# Designing a minibinder against a MobA/MobL family protein

The target was a MobA/MobL family protein from Sphingomonadaceae, possibly a single domain of it.

Target sequence: MKIKANAQTRMGKWTAPVPAGKKPLVMLDAGPEVGWGVLRRKLAKHTNDLRQYTHQKLTHGRGPDYLGDWQVDAMHCVFLPEQAPADLLDARRLVERYEADSFDAIKDLACVVKIAIPDPADVVKQWKRIRRFAEYQFVQRDMACIAILHQPWRSGVKADAHVHLIAPARELGRDGFGAFVRPFATDAGAAEIYTAWSNWR

The site centred on target residues K22 to D29, which ran from a lysine-bearing loop into a largely hydrophobic strand. Nearby lay the target's L43 and A44, K114, and a helix carrying D187. The binder was a helical protein of 77 residues.

Starting binder sequence: GMSKEEAEDVLQKIKDVVGDDNDEVIDSLMDAVENGTPAEEEDLEILKEIVERLEEFGPDPDLSAAAKRLVAALLSN

Backbone model:
Amino acid sequence: MKIKANAQTRMGKWTAPVPAGKKPLVMLDAGPEVGWGVLRRKLAKHTNDLRQYTHQKLTHGRGPDYLGDWQVDAMHCVFLPEQAPADLLDARRLVERYEADSFDAIKDLACVVKIAIPDPADVVKQWKRIRRFAEYQFVQRDMACIAILHQPWRSGVKADAHVHLIAPARELGRDGFGAFVRPFATDAGAAEIYTAWSNWR
Amino acid sequence: GMSKEEAEDVLQKIKDVVGDDNDEVIDSLMDAVENGTPAEEEDLEILKEIVERLEEFGPDPDLSAAAKRLVAALLSN
């Protein structure tokens, strides 16, 4: 099922952005191996849509844009709180629901964590470890999370493997997205996530 | 003002602190400084965001102060 680019629902005031800028968010180093950022509705000229950002990470920007069919080619999984609607185990439906539950006043979209895997021999082990970490960290706060594995060498790019964790910054319940989880809508979350990662077995 | 060499040094220090995800913007600003051309408006706006987060979040007040001077110098071009 496709959702039109200009379709905010009758209930939403948000129209789908057309990004004009270069950069969707600023990522900062939270500590060794860990990057942190908050995806907000705007940065400079770039106007963000959580569907568009997530589509870019899942497809590497290939195929139709986020309003078309998603040609997902990245390994990923979706974590939800137990009470969430099961339909949202699909990454596209999850972020579509976030945008549907958003109005003009909603400026904070998601936190984004980047966890490096410097040794290519460790990718399988670290992918398992990072998924357990992400599930624990976000689900205990009633947040959803999409974990996305990038392996740049598979497309000829000389760079380390890494995982993007995209976590919408609001609690997710039976009826959809609710209250913001405030450390994770701000840079205060960076230290919290890095401390948790540095202690993670 | 700020000399070319000072500006490039500050940009490199910012690049080292904020991580690789910012390389495209920082390298574009480096090129503008090296070539003596005006920085692109969007790159300056992203640099301003970086500097604000370094002032609030970062532990190095000398870098934050130098980064503010850099922004002012690039805007006066």

Every structure and effect described here was computed by a prediction model, not measured. Each mutant was made from the running best and compared with it. Residues belong to the binder unless marked as the target's.

## 1. R53Y

R53, on helix 3, hydrogen-bonded to the backbone of target V26, lay against target L28 and formed a salt bridge with target D187. The change to tyrosine was predicted to impair binding, and the mutant could not be placed reliably on the target. A rigid ring probably could not reach the backbone as a slender, flexible side chain did.

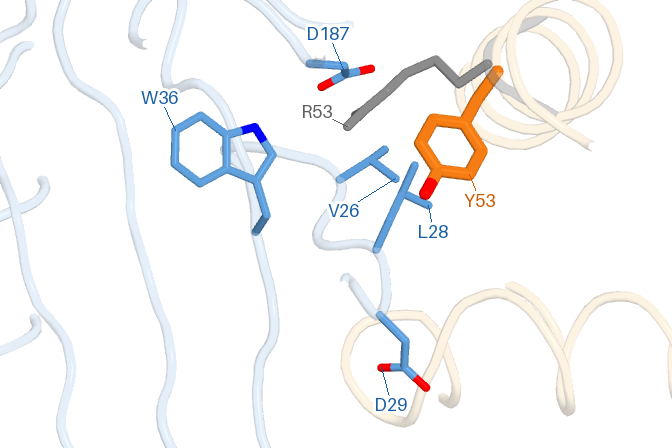
R53Y overlaid on the earlier pose near target V26, L28 and D187, with the old side chain gray, the new one orange and target residues blue. Dashes in these pictures mark polar contacts in a single prediction; a bond that most other predictions lack is treated as absent in the text.

## 2. E42D, D43S, E45D and E49M

This mutant altered the acidic start of helix 3. E42 rested on target K22, D43 paired with that lysine's charge, E45 touched target A44, and E49 met target V26 and L43. The result was a predicted loss, with no dependable bound structure. Shortening or removing acids beside a lysine-rich loop may have weakened the attraction, though no single change could be blamed.

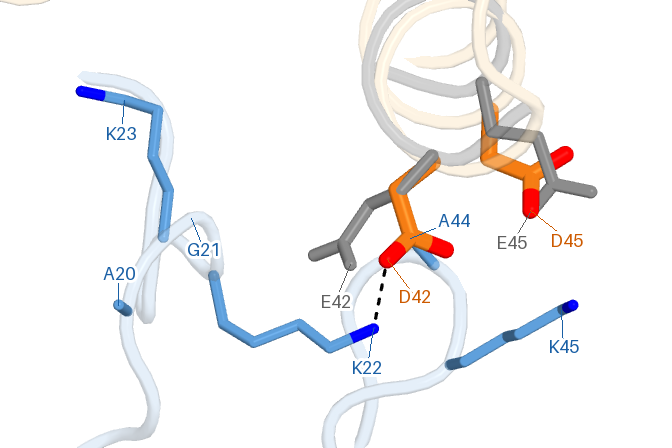
E42D and E45D with target K22, K23, A44 and K45.

## 3. V18I, E45I, E49A and R53Y

V18, in the loop after helix 1, lay on target L28. E45 and E49 contacted the target's A44 and V26/L43 respectively, and R53 linked target V26 and D187. Together the changes were expected to reduce affinity, and the binding position became uncertain. R53Y had already been unfavorable alone, so little could be learned about the others.

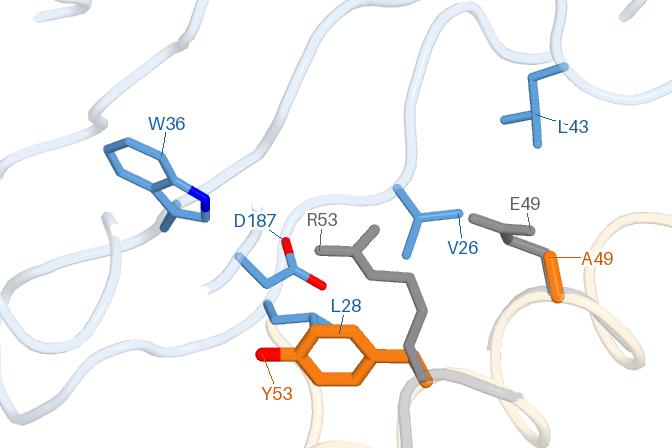
R53Y and E49A overlaid on the earlier pose, with target V26, L28, L43 and D187.

## 4. G19D, N22F, E56K and S64A

G19 grazed target D29, and N22, on helix 2, hydrogen-bonded to the backbone of target M27. E56 and S64 had no lasting target contact. A predicted loss followed, without a trustworthy complex. Phenylalanine has no side-chain group to replace the asparagine's hydrogen bond, and D19 would put an acid beside target D29. Either could have contributed.

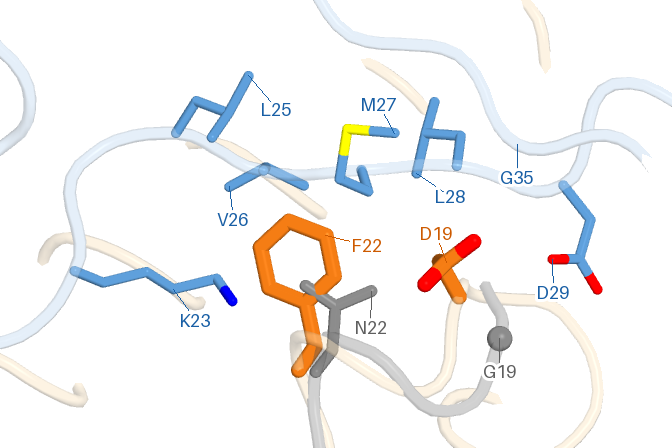
N22F and G19D overlaid on the earlier pose, with target M27, L28 and D29.

## 5. T37E and F57M

T37 sat in a loop without steady target contact, while F57, on helix 3, rested on target A190. The pair was predicted to improve binding and became the running best.

E37 stayed off the target, but M57 now lay against target L28 and D187, and E42 gained a salt bridge to target K22. Flexible methionine may have settled beside the leucine more easily than a ring, although it was not tested alone.

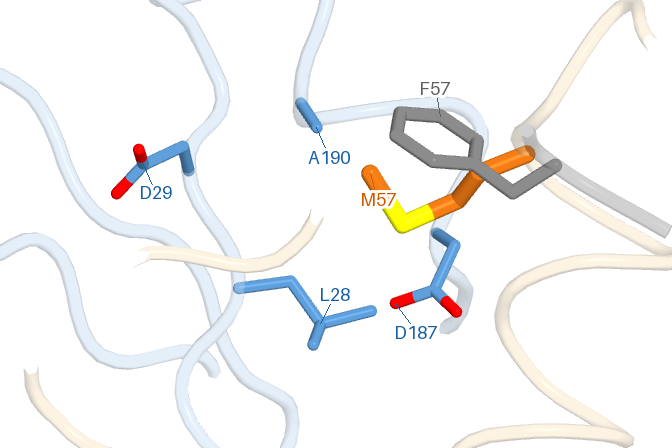
F57M with target L28, D187 and A190.

## 6. K15G

K15, on helix 1, made no persistent contact with the target. Glycine here was predicted to impair binding and left the docking uncertain. The contacts did not explain this. Glycine favors helices poorly, so it may have loosened the segment leading into the binding loop.

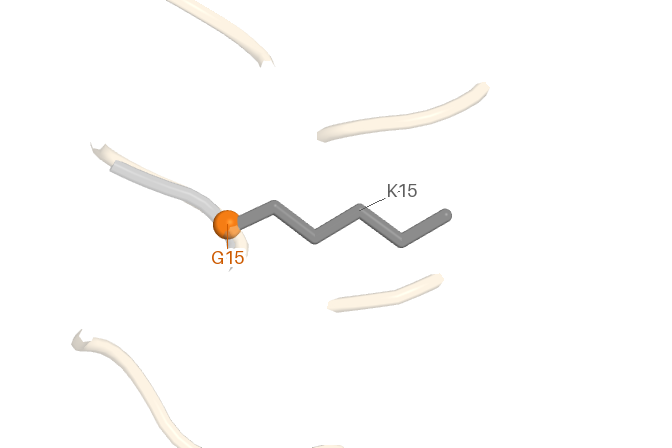
K15G overlaid on the earlier pose, with no target residue close enough to draw.

## 7. V18Y

V18 lay against target L28, and its backbone hydrogen-bonded to that of target D29. The tyrosine mutant was expected to have reduced affinity, and no convincing complex emerged. A large ring probably crowded a spot where the two backbones had to approach closely.

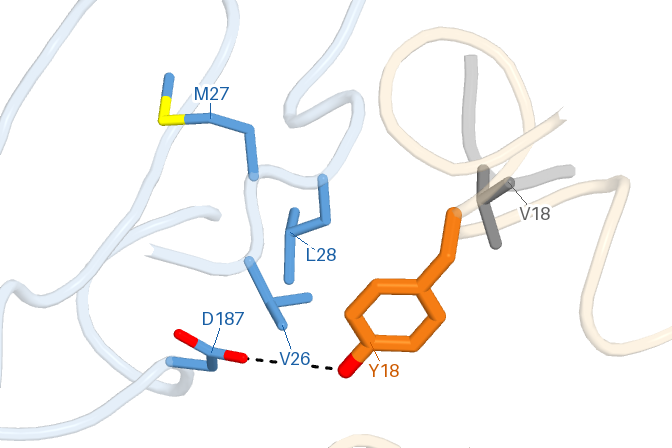
V18Y with target V26, M27, L28 and D187.

## 8. E45A

E45, on helix 3, leaned on target A44. Trimming it to alanine left predicted binding about the same, and the change was not kept. A45 still touched target A44, suggesting that the contact needed only the base of the side chain, not its charge.

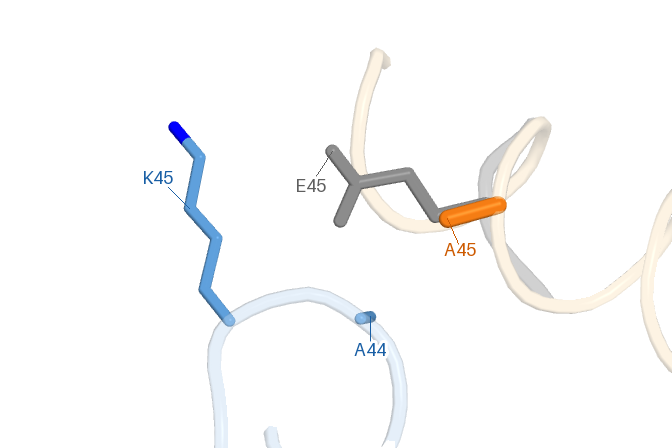
E45A with target A44 and K45.

## 9. E56Y

In the running best, E56 on helix 3 sat close to the like charge of target D187. Tyrosine produced a predicted gain and was carried forward.

Y56 only brushed target D187, while neighboring M57 added contacts with target W36 and A190. The benefit probably came from relieving repulsion and letting the helix settle, more than from the ring itself.

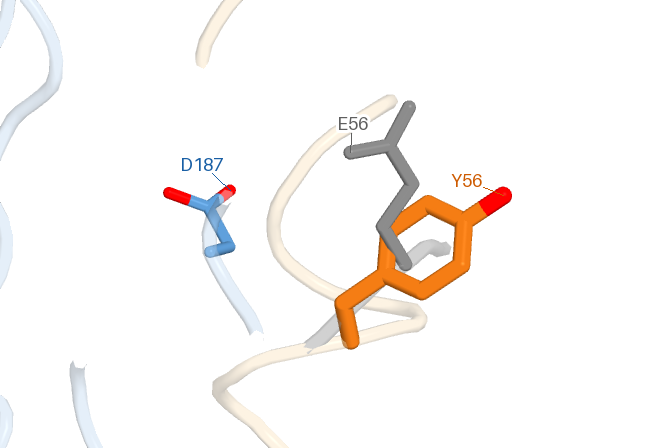
E56Y with target D187.

## 10. V18T, E42Q, E49P and Y56V

V18 lay on target L28, E42 formed a salt bridge with target K22, E49 touched target V26 and L43, and Y56 skimmed target D187. The mutant showed a large predicted loss and had no reliable placement. Proline within helix 3 was a likely cause, since it breaks helical hydrogen bonding. However, the mutant also removed a charge pair and made a hydrophobic contact more polar.

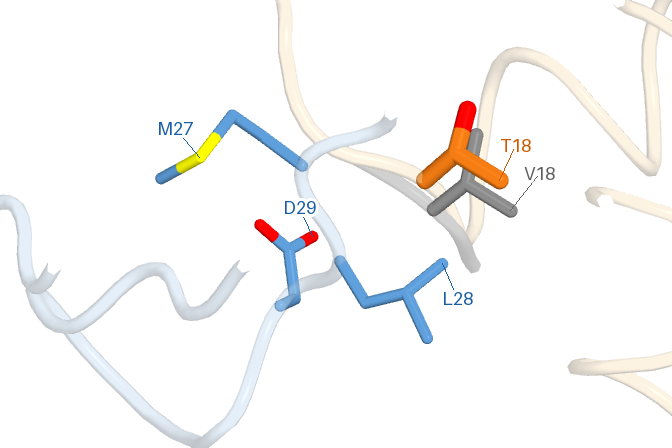
V18T with target M27, L28 and D29.

## 11. V25G, I46T, R53K and Y56L

V25, on helix 2, and Y56 lightly touched target K23 and D187 respectively. I46 nestled against target K23, V26 and L43. R53 hydrogen-bonded to the backbones of target V26 and W36, besides pairing with target D187.

These changes were predicted to impair binding severely, and the bound arrangement was unresolved. Lysine kept the charge at 53 but perhaps could not span both backbone sites. Threonine offered less hydrophobic surface, and glycine may have weakened helix 2.

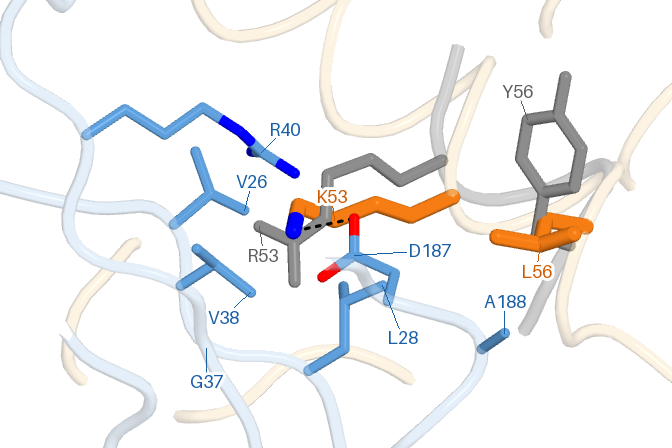
R53K and Y56L with target V26, L28, R40 and D187.

## 12. G19Q, R53Q and Y56R

G19 had only marginal contact with target D29, as did Y56 with target D187. R53 held the target's V26 and W36 backbones and its D187 charge. This combination was expected to enhance affinity and became the running best.

Q19 lay on target M27, made a backbone-to-backbone hydrogen bond with it, and hydrogen-bonded to target D29. Q53 preserved the arginine's backbone bonds, while R56 took over the salt bridge to target D187, despite the nearby positive charge of target R40. L54 also reached target L28. Salt bridges from D21 to target K114 and E41 to target K45 disappeared, as did the contact of I46 with target L43.

Position 53 therefore seemed not to need a charge, at least with R56 present. Which change supplied the gain remained open.

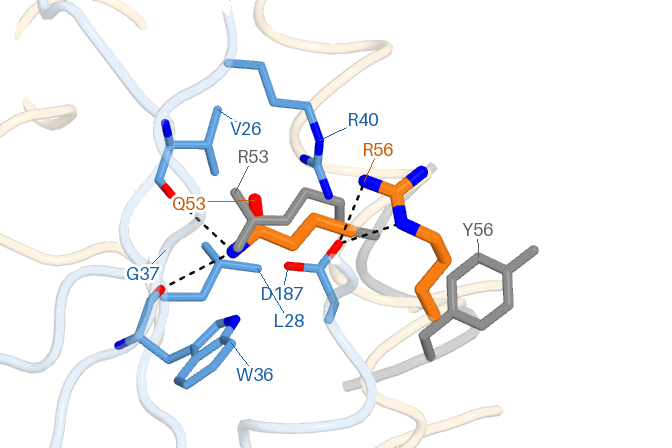
R53Q and Y56R with target V26, W36, R40 and D187.

## 13. D20P

D20, at the start of helix 2, just reached target K114. Proline brought a large predicted loss. P20 had no steady target contact, and E42 left target A44, although D21 regained its salt bridge to target K114 and E49 touched target V26. These small shifts did not account for the size of the loss. Proline may have strained the backbone beside the binding loop.

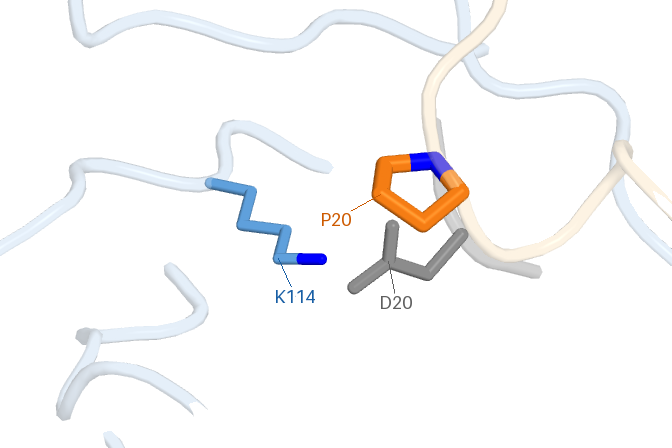
D20P with target K114.

## 14. D43R and E49K

By this stage D43 had no stable target contact, and E49 rested on target L43. Reversing both charges was expected to reduce affinity sharply, and no credible complex was found. The likely reason was repulsion, because this part of helix 3 faced a surface bearing target K22, K23, R40 and K45.

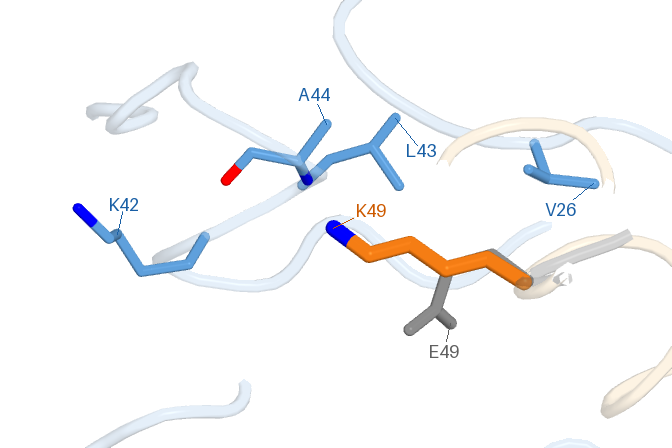
E49K overlaid on the earlier pose, with target V26, K42, L43 and A44.

## 15. D16G, E24D, P59L and S76A

D16, on helix 1, and E24, on helix 2, barely reached target D29 and G21 respectively. P59, in the loop after helix 3, and S76, on helix 4, had no regular target contacts. The mutant gave a predicted gain, and all four changes were kept.

L59 lay against target A30 and A191, D24 formed a salt bridge with target K23, and E49 met target V26 again. G16 still grazed target D29, and A76 stayed off the target. A wider hydrophobic patch, the new charge pair and removal of an acid near target D29 could each have helped.

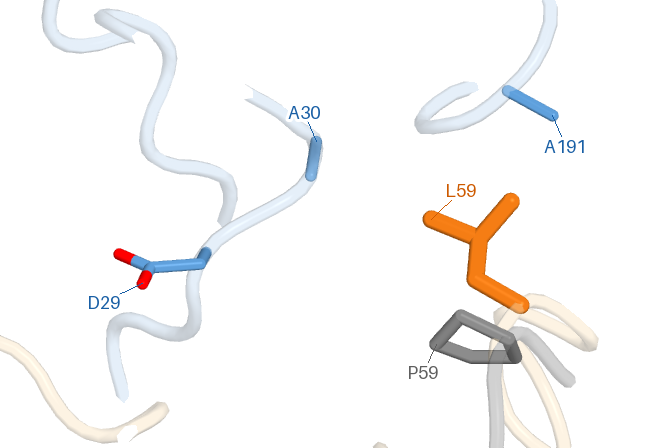
P59L with target D29, A30 and A191.

## 16. A7Q and E8L

Neither A7 nor E8, both on helix 1, engaged the target. Predicted affinity was essentially unchanged, so the running best stood. The new residues also stayed clear of the target, which probably explained the tolerance. E42 lost its contact with target A44 at no evident cost.

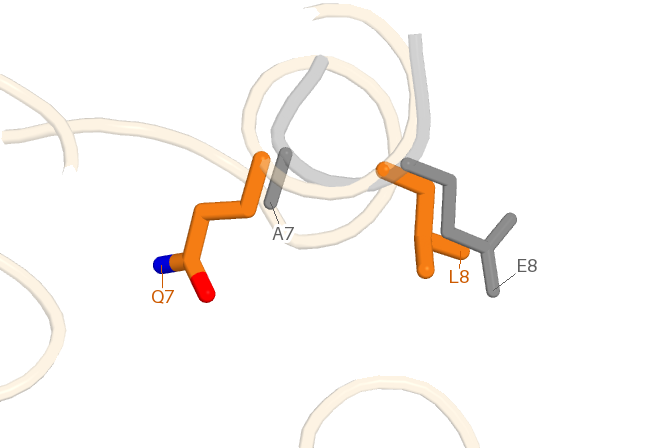
A7Q and E8L, with no target residue close enough to draw.

## 17. V17K

V17, at the end of helix 1, formed a backbone-to-backbone hydrogen bond with target D29. Lysine made no appreciable difference to predicted binding and was not adopted. K17 kept the same bond, as is reasonable for a contact that does not use the side chain.

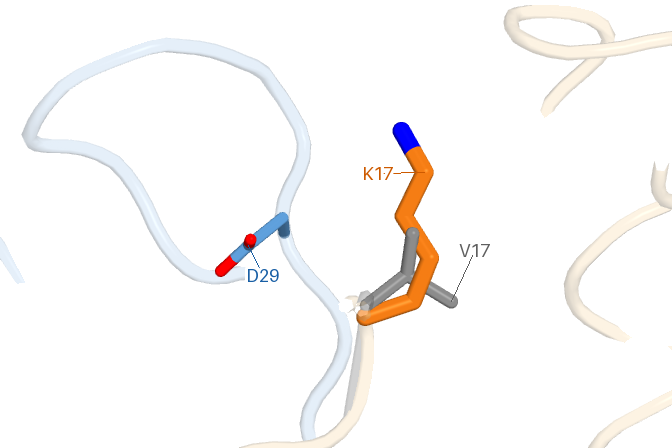
V17K with target D29.

## The final design

The best design overall was mutant 15, which carried D16G, G19Q, E24D, T37E, R53Q, E56R, F57M, P59L and S76A relative to the start. It was predicted to bind far better than the starting design, and its interface was modelled with confidence.

Final binder sequence: GMSKEEAEDVLQKIKGVVQDDNDDVIDSLMDAVENGEPAEEEDLEILKEIVEQLERMGLDPDLSAAAKRLVAALLAN

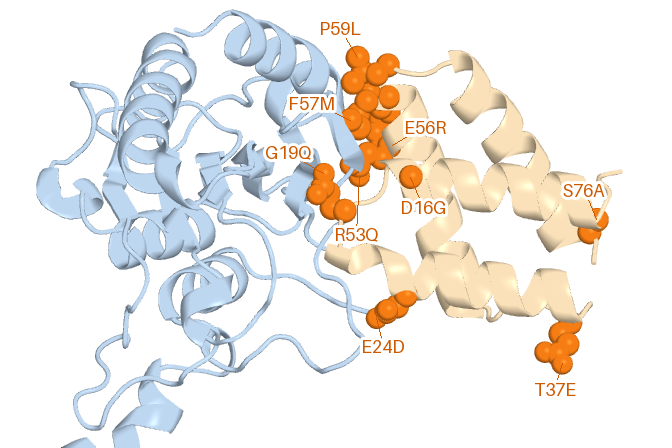
The whole final complex, with the target pale blue, the binder pale orange and side chains that differ from the start as orange spheres.

## What this target wants from a binder

The predictions favored close pairing with the target's M27 to D29 strand, through the backbones of binder positions 17 and 19 and the side chains of Q19 and N22. Position 18 suited a compact hydrophobic residue against target L28, whereas 17 accepted valine or lysine.

Helix 3 and the loop after it supplied most of the hydrophobic contact. I46 and I50 covered the target's L43, A44 and V26, while L54, M57 and L59 extended from target L28 to A30, W36, A190 and A191. Position 53 suited a slender hydrogen-bond donor, glutamine or arginine, able to reach the target's V26 and W36 backbones.

The favored charges complemented the target: acids at 20, 24, 42 and 49 faced target K114, K23, K22 and R40 respectively, and arginine at 56 faced target D187. Several of these features arrived in groups or were never changed alone, so their separate worth remained uncertain. Positions 7, 8 and 45 tolerated change.

The predictions argued against tyrosine at 18 or 53, an acid at 56, glycine at 15 and proline at 20. Less directly, they also disfavored proline within helix 3 and positive charges at 43 and 49 together.